The target was the head-to-tail stopper from Actinomycetaceae.

Target sequence: MMDDWRVPVTRIRTADAGVDQYGEPIPGAEAQETLPAGMFAPGASSEPVTPGAAPVITSPTVYWPGQWPDVIASDVLLIAGVRYQVEGDPARWPMGLVATLRAVTEASQ

Starting minibinder sequence: SERERLIRAGKSLVVALMELTLEKVDKASPEERQEVYDFAEIMIRKIVKATKGYEELKEFRELFLEFLRALRAENLEEARRIKEETMRKLQ

Backbone model:
């Protein structure tokens, strides 16, 4: 039907390796898993057509109609070359899974 | 809470699908636009039906249906206005 409405999604999940003898986190291994392609809206700051109005901002969102991939709040999703942190537990609707995202900058780690 | 997360996600989904639909309309040839509207209608009606148990989403369901009506009337200016209004209510 509209196959171009979906984009590839890769899940990046970091294993919990615990802490060292000084209480410092031990870096866990990253594991990548290909998820079903999802419908992705990258979010935007749109300039209003009305002069003087504030810009309108939306968060990136991915939706899997009729599917519920294994995604949790700690996951990072790689979509179109950009890393997105999953914001909160994804919503499990009867019509599919909805994840609200936040783009991750390299400086913020 | 779980209910608050579901409601926020539902609102975000409505806006996200409005944005995505308008992107697909903008990229579609005249011959392809009907397919875009057909798919949008299927998605919109499923979401409206699935969210009817949530009073908190009533306004978003109504805006989504108004958006669909604007698309089917090929009034893309109105469809964009409705999306912008819906985005403002998300905040």
């Amino acid at each position: 039907m509209m196959d171009d409405w979906r984009v590839p999604v890769t899940r990046i999940r970091t294993a919990d390796a615990g802490v060292d003898q000084y209480g410092e986190p031990i870096p866990g291994a990253e594991a990548q898993e290909t998820l079903p392609a999802g419908m992705f809206a990258p979010g935007a700051s749109s300039e209003p057509v009305t002069p003087g109005a504030a810009p309108v901002i939306t968060s990136p969102t991915v939706y899997w109609p009729g599917q519920w991939p294994d995604v949790i709040a700690s996951d990072v999703l790689l979509i179109a070359g950009v890393r997105y942190q999953v914001e909160g537990d994804p919503a499990r609707w009867p019509m599919g899974l909805v994840a609200t995202l936040r783009a991750v900058t390299e400086a913020s780690q | 809470s779980e209910r608050e997360r579901l409601i926020r996600a539902g609102k975000s989904l409505v806006v996200a699908l409005m944005e995505l639909t308008l992107e697909k309309v903008d990229k579609a040839s005249p011959e392809e636009r009907q397919e875009v509207y057909d798919f949008a209608e299927i998605m919109i009606r499923k979401i409206v039906k699935a969210t009817k148990g949530y009073e908190e989403l009533k306004e978003f369901r109504e805006l989504f249906l108004e958006f669909l009506r604007a698309l089917r009337a090929e009034n893309l200016e109105e469809a964009r206005r409705i999306k912008e209004e819906t985005m403002r209510k998300l905040q």

All structures and outcomes described here were computed, and none was measured by experiment.

## Mutant 1: position 16

With Ala16 changed to Arg in helix 1 of the binder, the target was predicted to be engaged far worse than by the starting design. The alanine methyl group had rested against target Thr61, whereas the mutant could not be placed on the target with confidence. A long, charged side chain probably found no room at so close a contact, and the starting design remained the current lead.

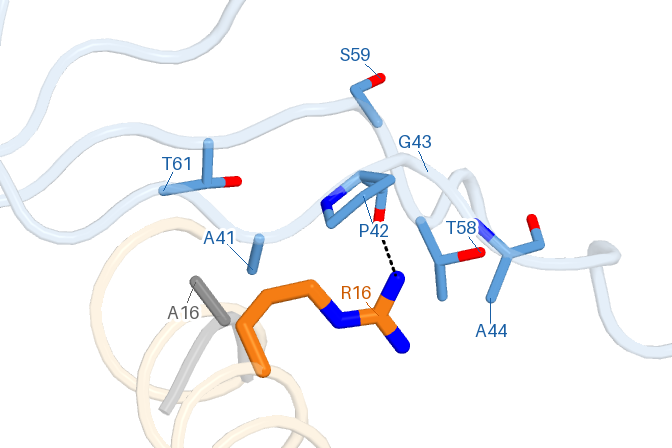
Binder Ala16 to Arg near target Ala41, Thr58 and Thr61, with the old side chain in gray, the new one in orange and target residues in blue. Each close-up shows one of several predicted models, with close polar atoms joined by dashes; a bond that most other predictions lack is treated as absent in the text.

## Mutant 2: positions 12 and 24

For Ser12 to Tyr together with Lys24 to Tyr, both in helix 1, the prediction was much weaker binding. Ser12 had only grazed target Thr61, while Lys24 had hydrogen-bonded to the backbone of target Asp4 and lain against Trp5. No reliable complex emerged. Either crowding at position 12 or loss of the lysine contacts could have been responsible.

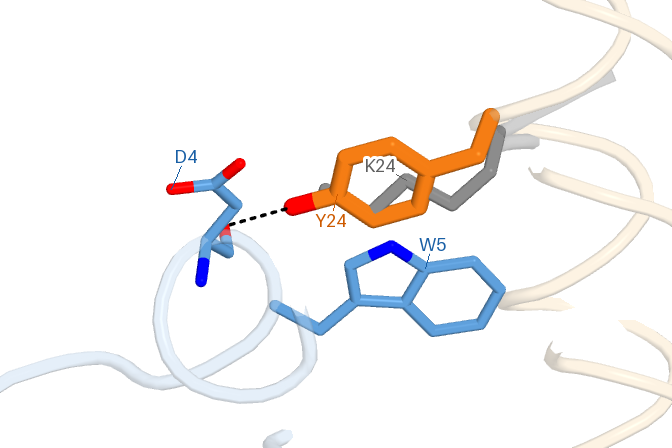
Binder Lys24 to Tyr beside target Asp4 and Trp5.

## Mutant 3: position 19

Introducing Glu19 to Leu into helix 1 left the predicted affinity about the same. The glutamate's hydrogen bond to target Thr58 gave way to a nonpolar contact between leucine and target Ala44. One modest interaction seemed to have replaced another, and the substitution was not kept.

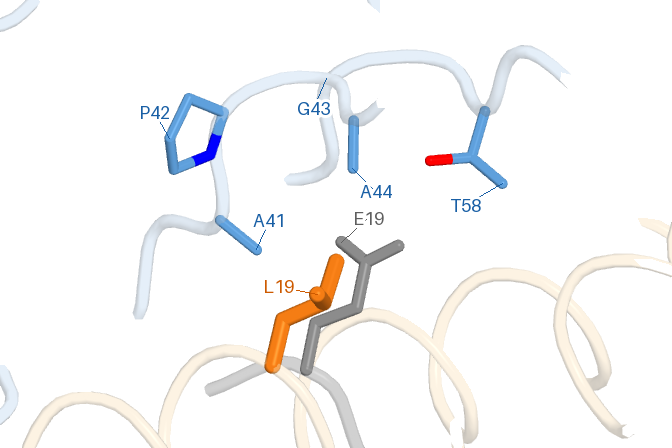
Binder Glu19 to Leu with target Ala41 through Ala44 and Thr58.

## Mutant 4: position 19

In the case of Glu19 to Asn, modelled binding was essentially unaffected. The shorter amide scarcely reached target Ala44 and Thr58, and the hydrogen bond disappeared. Binder Leu6 also lost contact with target Trp93, as did binder Ala9 with target Val98. The contacts did not explain why these losses cost so little. Glu19 stayed.

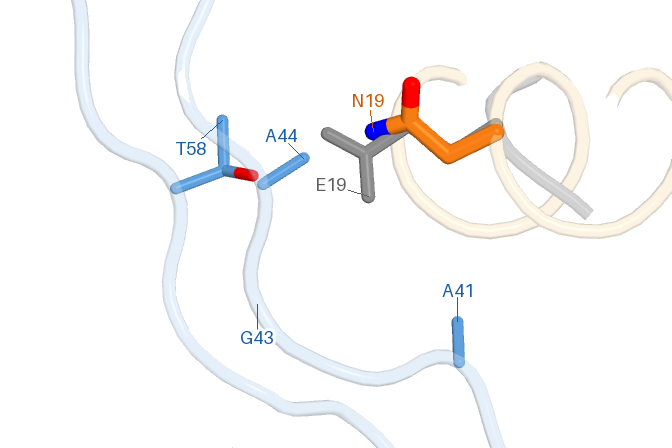
Binder Glu19 to Asn near target Ala44 and Thr58.

## Mutant 5: positions 13 and 39

With Leu13 to Tyr in helix 1 and Phe39 to Arg in helix 2, predicted engagement was worse than for the current lead. Leu13 had touched target Tyr63 and Val98, but tyrosine kept only Tyr63, and binder Ala9 also parted from Val98. Arg39 retained the phenylalanine's contact with target Trp5 while exchanging target Met2 for a salt bridge to Asp3. Binder Arg5 gained a hydrogen bond to the backbone of target Asp89.

Polar groups must give up water to pair, so the new bonds may not have repaid the lost nonpolar packing. Neither substitution was tested alone.

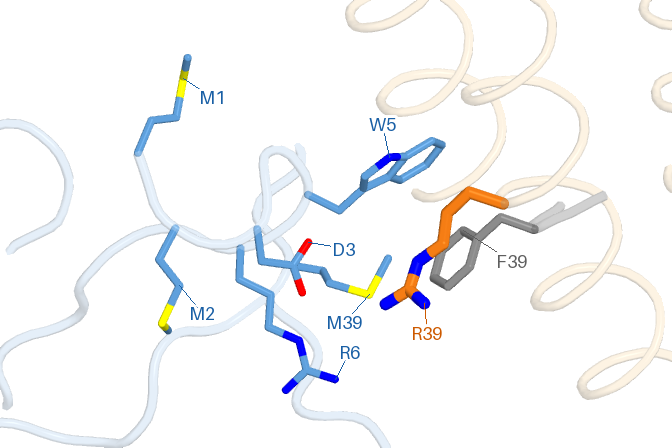
Binder Phe39 to Arg among target Met2, Asp3 and Trp5.

## Mutant 6: positions 16 and 20

For Ala16 to Lys with Leu20 to Phe, one turn apart in helix 1, the computed verdict was far worse. Ala16 had met target Thr61, and Leu20 had fitted against target Trp5 and Met39. The mutant had no dependable binding geometry. As with arginine, a long cationic side chain plausibly overfilled position 16, although the larger ring at position 20 could also have contributed.

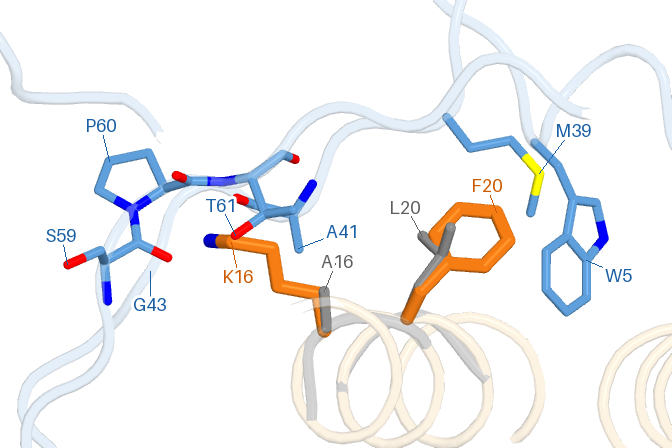
Binder Leu20 to Phe and Ala16 to Lys, superimposed on the earlier design's pose, with target Trp5, Met39 and Thr61.

## Mutant 7: position 15

Introducing Val15 to Ile into helix 1 raised the predicted affinity. Isoleucine lay against target Thr58, just as valine had, and binder Arg5 gained a contact with target Asp89. The substitution preserved a β-branched, nonpolar shape while adding one carbon, which probably covered the threonine more fully. This mutant became the current lead.

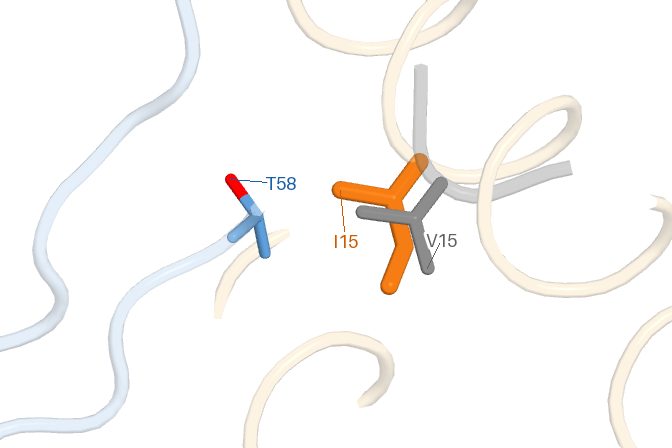
Binder Val15 to Ile beside target Thr58.

## Mutant 8: positions 32 and 57

When Glu32 to His in helix 2 was combined with Leu57 to Lys in helix 3, predicted binding suffered greatly. Glu32 had made no persistent contact with the target, whereas Leu57 had leaned on target Trp93. The mutant's placement was uncertain. Replacing a nonpolar neighbor of the indole ring with a charged one was the likelier cause, though the pair did not isolate it.

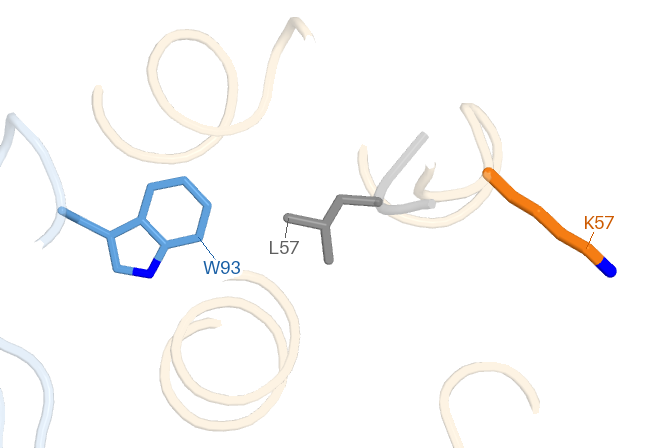
Binder Leu57 to Lys, superimposed on the earlier design's pose, beside target Trp93.

## Mutant 9: position 12

With Ser12 to Asn in place in helix 1, the target was predicted to be engaged better than by the current lead. Serine had merely brushed target Thr61 and Thr100, but asparagine formed a hydrogen bond to Thr100. Binder Leu17 also came into contact with target Tyr63. The amide, which reaches farther than a serine hydroxyl and can both donate and accept, apparently bridged the gap to the threonine. Asn12 was carried forward with Ile15.

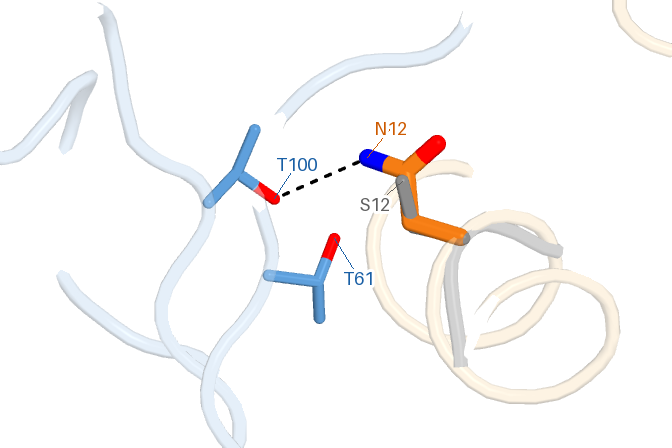
Binder Ser12 to Asn with target Thr61 and Thr100.

## Mutant 10: position 19

For Glu19 to Gln, the prediction was no appreciable difference. In the current lead, Glu19 only skimmed target Ala41, Gly43, Ala44 and Thr58, and glutamine sat just as loosely over nearly the same patch. The negative charge thus seemed dispensable when side-chain length was preserved. The substitution was not adopted.

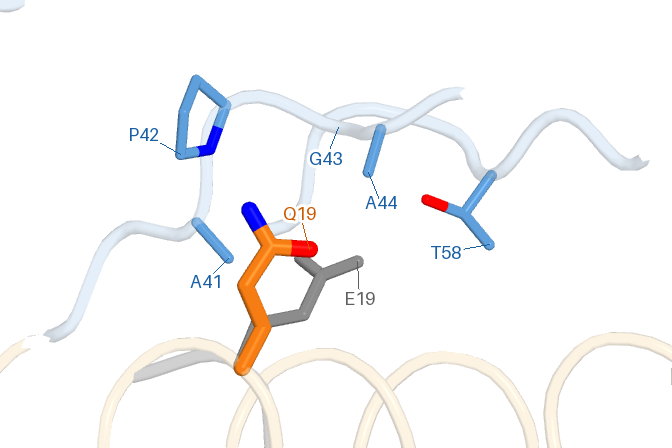
Binder Glu19 to Gln near target Pro42, Gly43, Ala44 and Thr58.

## Mutant 11: position 12

Introducing Asn12 to Ile into the binder sharply lowered its expected affinity. Isoleucine made a nonpolar contact with target Thr61 but could not keep the hydrogen bond to Thr100. Binder Ala9 and Leu20 lost their respective contacts with target Val98 and Met39, while binder Met87 gained one with target Val56. The result suggested that this threonine-lined site needed a polar partner more than added hydrophobic surface.

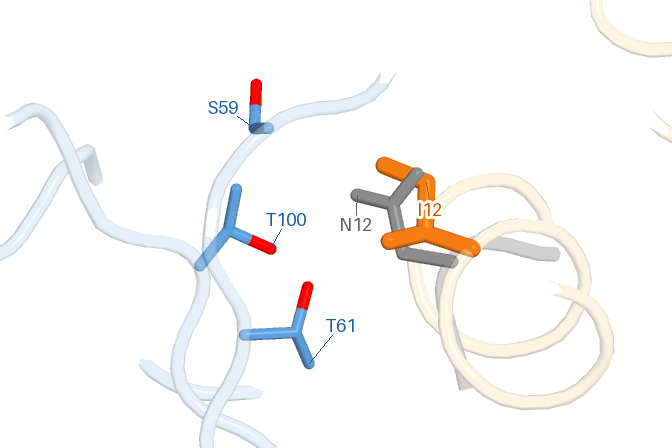
Binder Asn12 to Ile among target Ser59, Thr61 and Thr100.

## Mutant 12: position 19

When Glu19 to Asn was made in the binder carrying Ile15 and Asn12, modelled binding suffered severely. Both the old and new side chains made only glancing contacts, including with target Ala44 and Thr58. Farther away, binder Met43 shifted from target Trp5 to Tyr63 and Pro65, and binder Leu17 lost target Tyr63.

The local contacts did not account for the loss, although the distant rearrangement may have contributed. The same substitution had been neutral in the starting design, so tolerance in one background did not carry over to another.

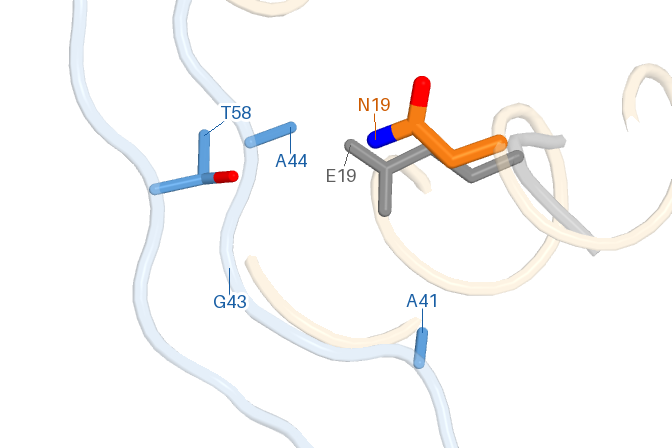
Binder Glu19 to Asn with target Ala41, Gly43, Ala44 and Thr58.

## Mutant 13: position 50

With Ala50 to Ile in helix 2, the target was engaged far less well in the prediction than by the current lead. Alanine had nestled against target Pro94 and Met95, whereas isoleucine touched only Met95. Binder Leu13, Leu17 and Met43 also lost their respective contacts with target Val98, Tyr63 and Trp5. Such scattered losses suggested that the branched side chain wedged against the target loop and disturbed the seating of both helices.

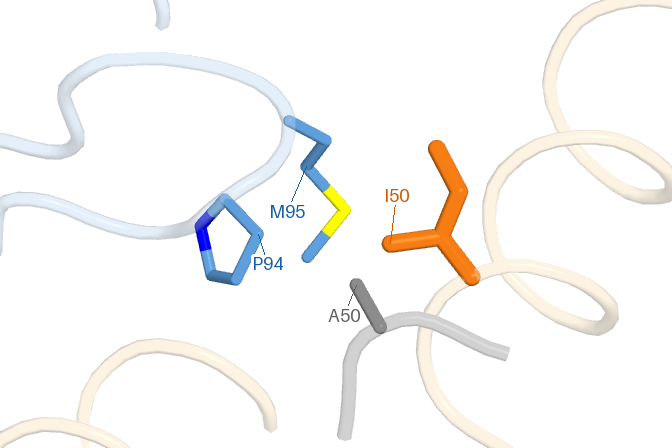
Binder Ala50 to Ile beside target Pro94 and Met95.

## Mutant 14: position 17

For Leu17 to Phe in helix 1, the computed outcome was far worse. Leucine had contacted target Tyr63, but phenylalanine lay against target Trp5, while binder Met43 made the opposite move, from Trp5 to Tyr63. The rigid ring appeared to have displaced the methionine into a poorer arrangement, even though both target aromatics still had partners.

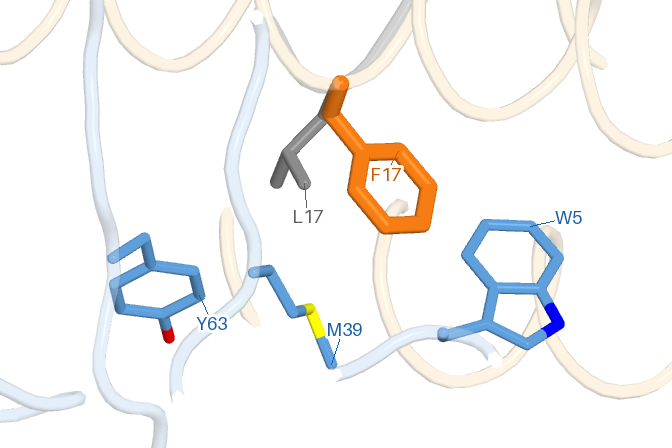
Binder Leu17 to Phe among target Trp5, Met39 and Tyr63.

## Mutant 15: positions 9 and 42

Introducing Ala9 to Gly in helix 1 together with Ile42 to Glu in helix 2 raised the predicted affinity. Ala9 had rested on target Val98, whereas glycine made only faint contact with target Ala91, Trp93, Val98 and Thr100. The backbone of binder Leu6 gained a hydrogen bond to target Trp93. Position 42 had no lasting target contact before or after.

Removing the methyl group may have let helix 1 settle closer to the target strands, and glutamate may have suited a position away from the interface, but their effects were not separated. Both substitutions entered the current lead.

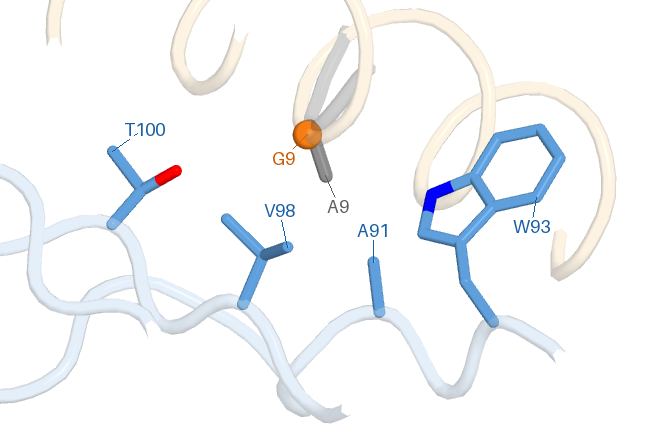
Binder Ala9 to Gly with target Ala91, Trp93, Val98 and Thr100.

## Mutant 16: position 12

In the case of Asn12 to Lys, predicted binding deteriorated greatly. Lysine still touched target Thr100 but made no hydrogen bond to it. Binder Leu20 lost target Phe40, and binder Leu90 lost target Thr58. Taken with serine and isoleucine, this implied that the site rewarded a polar group at a particular distance, which lysine probably overshot.

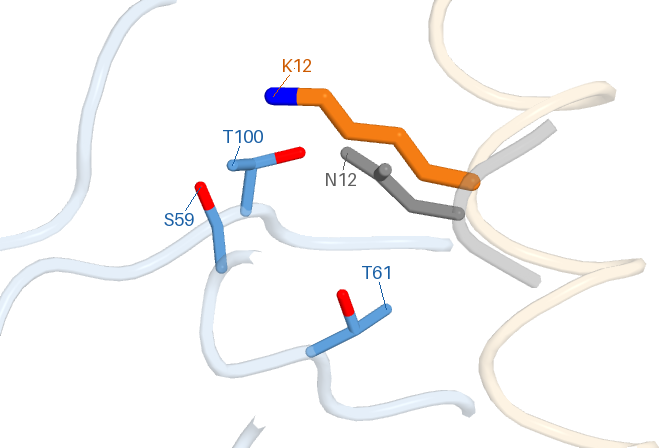
Binder Asn12 to Lys near target Ser59, Thr61 and Thr100.

## Mutant 17: position 35

With Glu35 to Leu in helix 2, the target was predicted to be engaged about as well as by the current lead. Both side chains lay against target Met1, and binder Phe39 gained a contact with target Met39. Chain termini are often mobile, which might explain why a more hydrophobic partner for Met1 brought no clear benefit. Glu35 was retained.

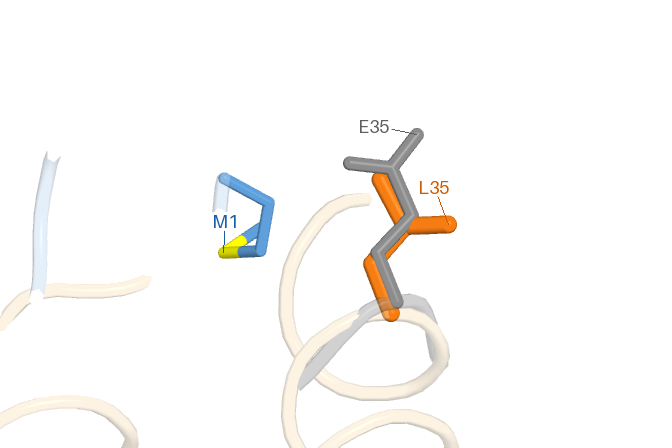
Binder Glu35 to Leu beside target Met1.

## Mutant 18: position 6

For Leu6 to Gly in helix 1, the prediction was a large loss of binding. Leucine had covered target Ala91 and Trp93 and hydrogen-bonded to Trp93 through its backbone. Glycine hardly touched either residue, the hydrogen bond vanished, and binder Leu17 lost target Tyr63. The leucine side chain probably both buried nonpolar surface and held its own backbone in position.

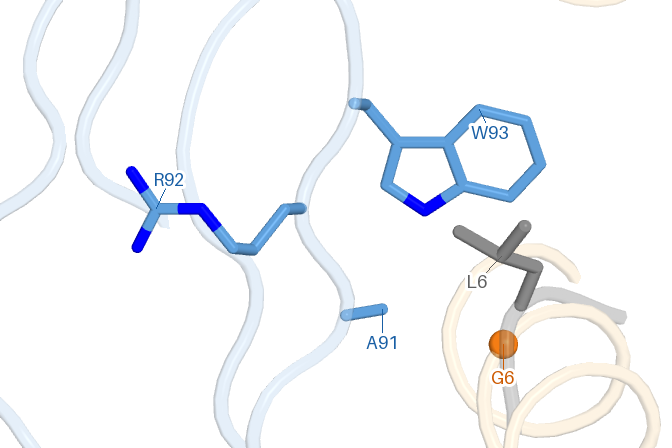
Binder Leu6 to Gly with target Ala91, Arg92 and Trp93.

## Mutant 19: position 9

Introducing Gly9 to Trp into the binder greatly lowered its computed affinity. Where glycine had made little contact, tryptophan spread over target Glu87, Ala91, Val98 and Thr100 and hydrogen-bonded to the Val98 backbone. Binder Arg5 bonded to the backbone of target Asp89, and binder Phe39 and Met87 gained target Met39 and Val56, respectively.

However, the backbone hydrogen bond between binder Leu6 and target Trp93 was lost, along with the contacts of binder Leu20 with target Phe40 and binder Met87 with target Ser45. The indole plausibly propped the helix away from its closer fit, at a cost the added contacts did not offset.

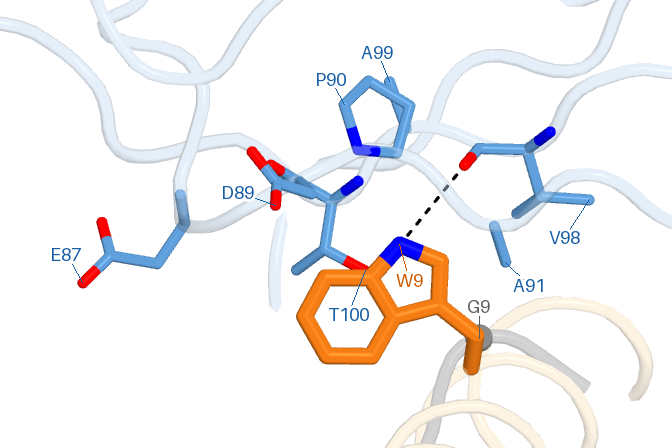
Binder Gly9 to Trp among target Glu87, Ala91, Val98 and Thr100.

## The final design

The best design was mutant 15, which carried Val15 to Ile, Ser12 to Asn, Ala9 to Gly and Ile42 to Glu. It was predicted to bind far better than the starting design, and its interface was modelled with confidence.

Final sequence: SERERLIRGGKNLVIALMELTLEKVDKASPEERQEVYDFAEEMIRKIVKATKGYEELKEFRELFLEFLRALRAENLEEARRIKEETMRKLQ

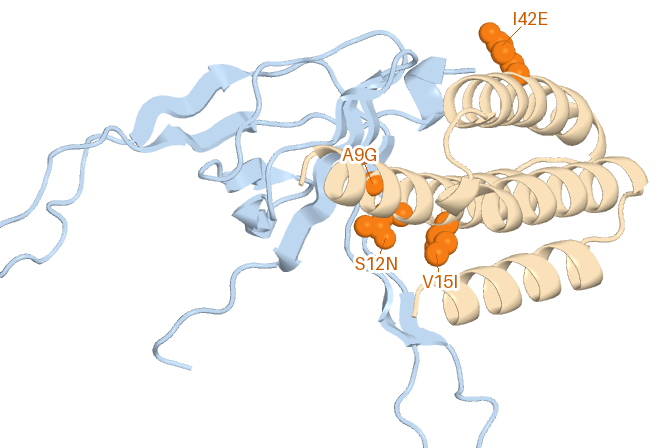
The final complex, with the target in pale blue, the binder in pale orange and the side chains that differ from the start as orange spheres.

## What the predictions favored

The predictions favored a largely nonpolar interface built around two target tryptophans. Target Trp5 was surrounded by binder Leu20, Thr21, Lys24, Val36, Phe39 and Met43, and target Trp93 by binder Leu6, Thr51, Tyr54 and Leu57. Between them, binder Leu13 and Leu17 met target Tyr63, while binder Ile15, Met87 and Leu90 covered target Thr58.

Along the binder, the preferred side chains were leucine at 6 and 17, isoleucine at 15, and asparagine at 12 for its hydrogen bond to target Thr100. Small residues were favored where the surfaces appeared to approach closely: alanine at 16 and 50, and glycine at 9, whose benefit was seen only alongside Glu42. Position 35 accepted leucine without gain, and position 19 tolerated some substitutions, although the effect of asparagine there depended on the background.

The predictions argued against bulk at binder positions 9, 16 and 50, phenylalanine at 17, removal of the Leu6 side chain, and isoleucine or lysine in place of Asn12. With less certainty, because the substitutions came in pairs, they also disfavored positive charges at 39 and 57 and aromatic rings at 12, 13, 20 and 24. Overall, they favored modest changes that preserved the close fit of helix 1 and the packing around both target tryptophans.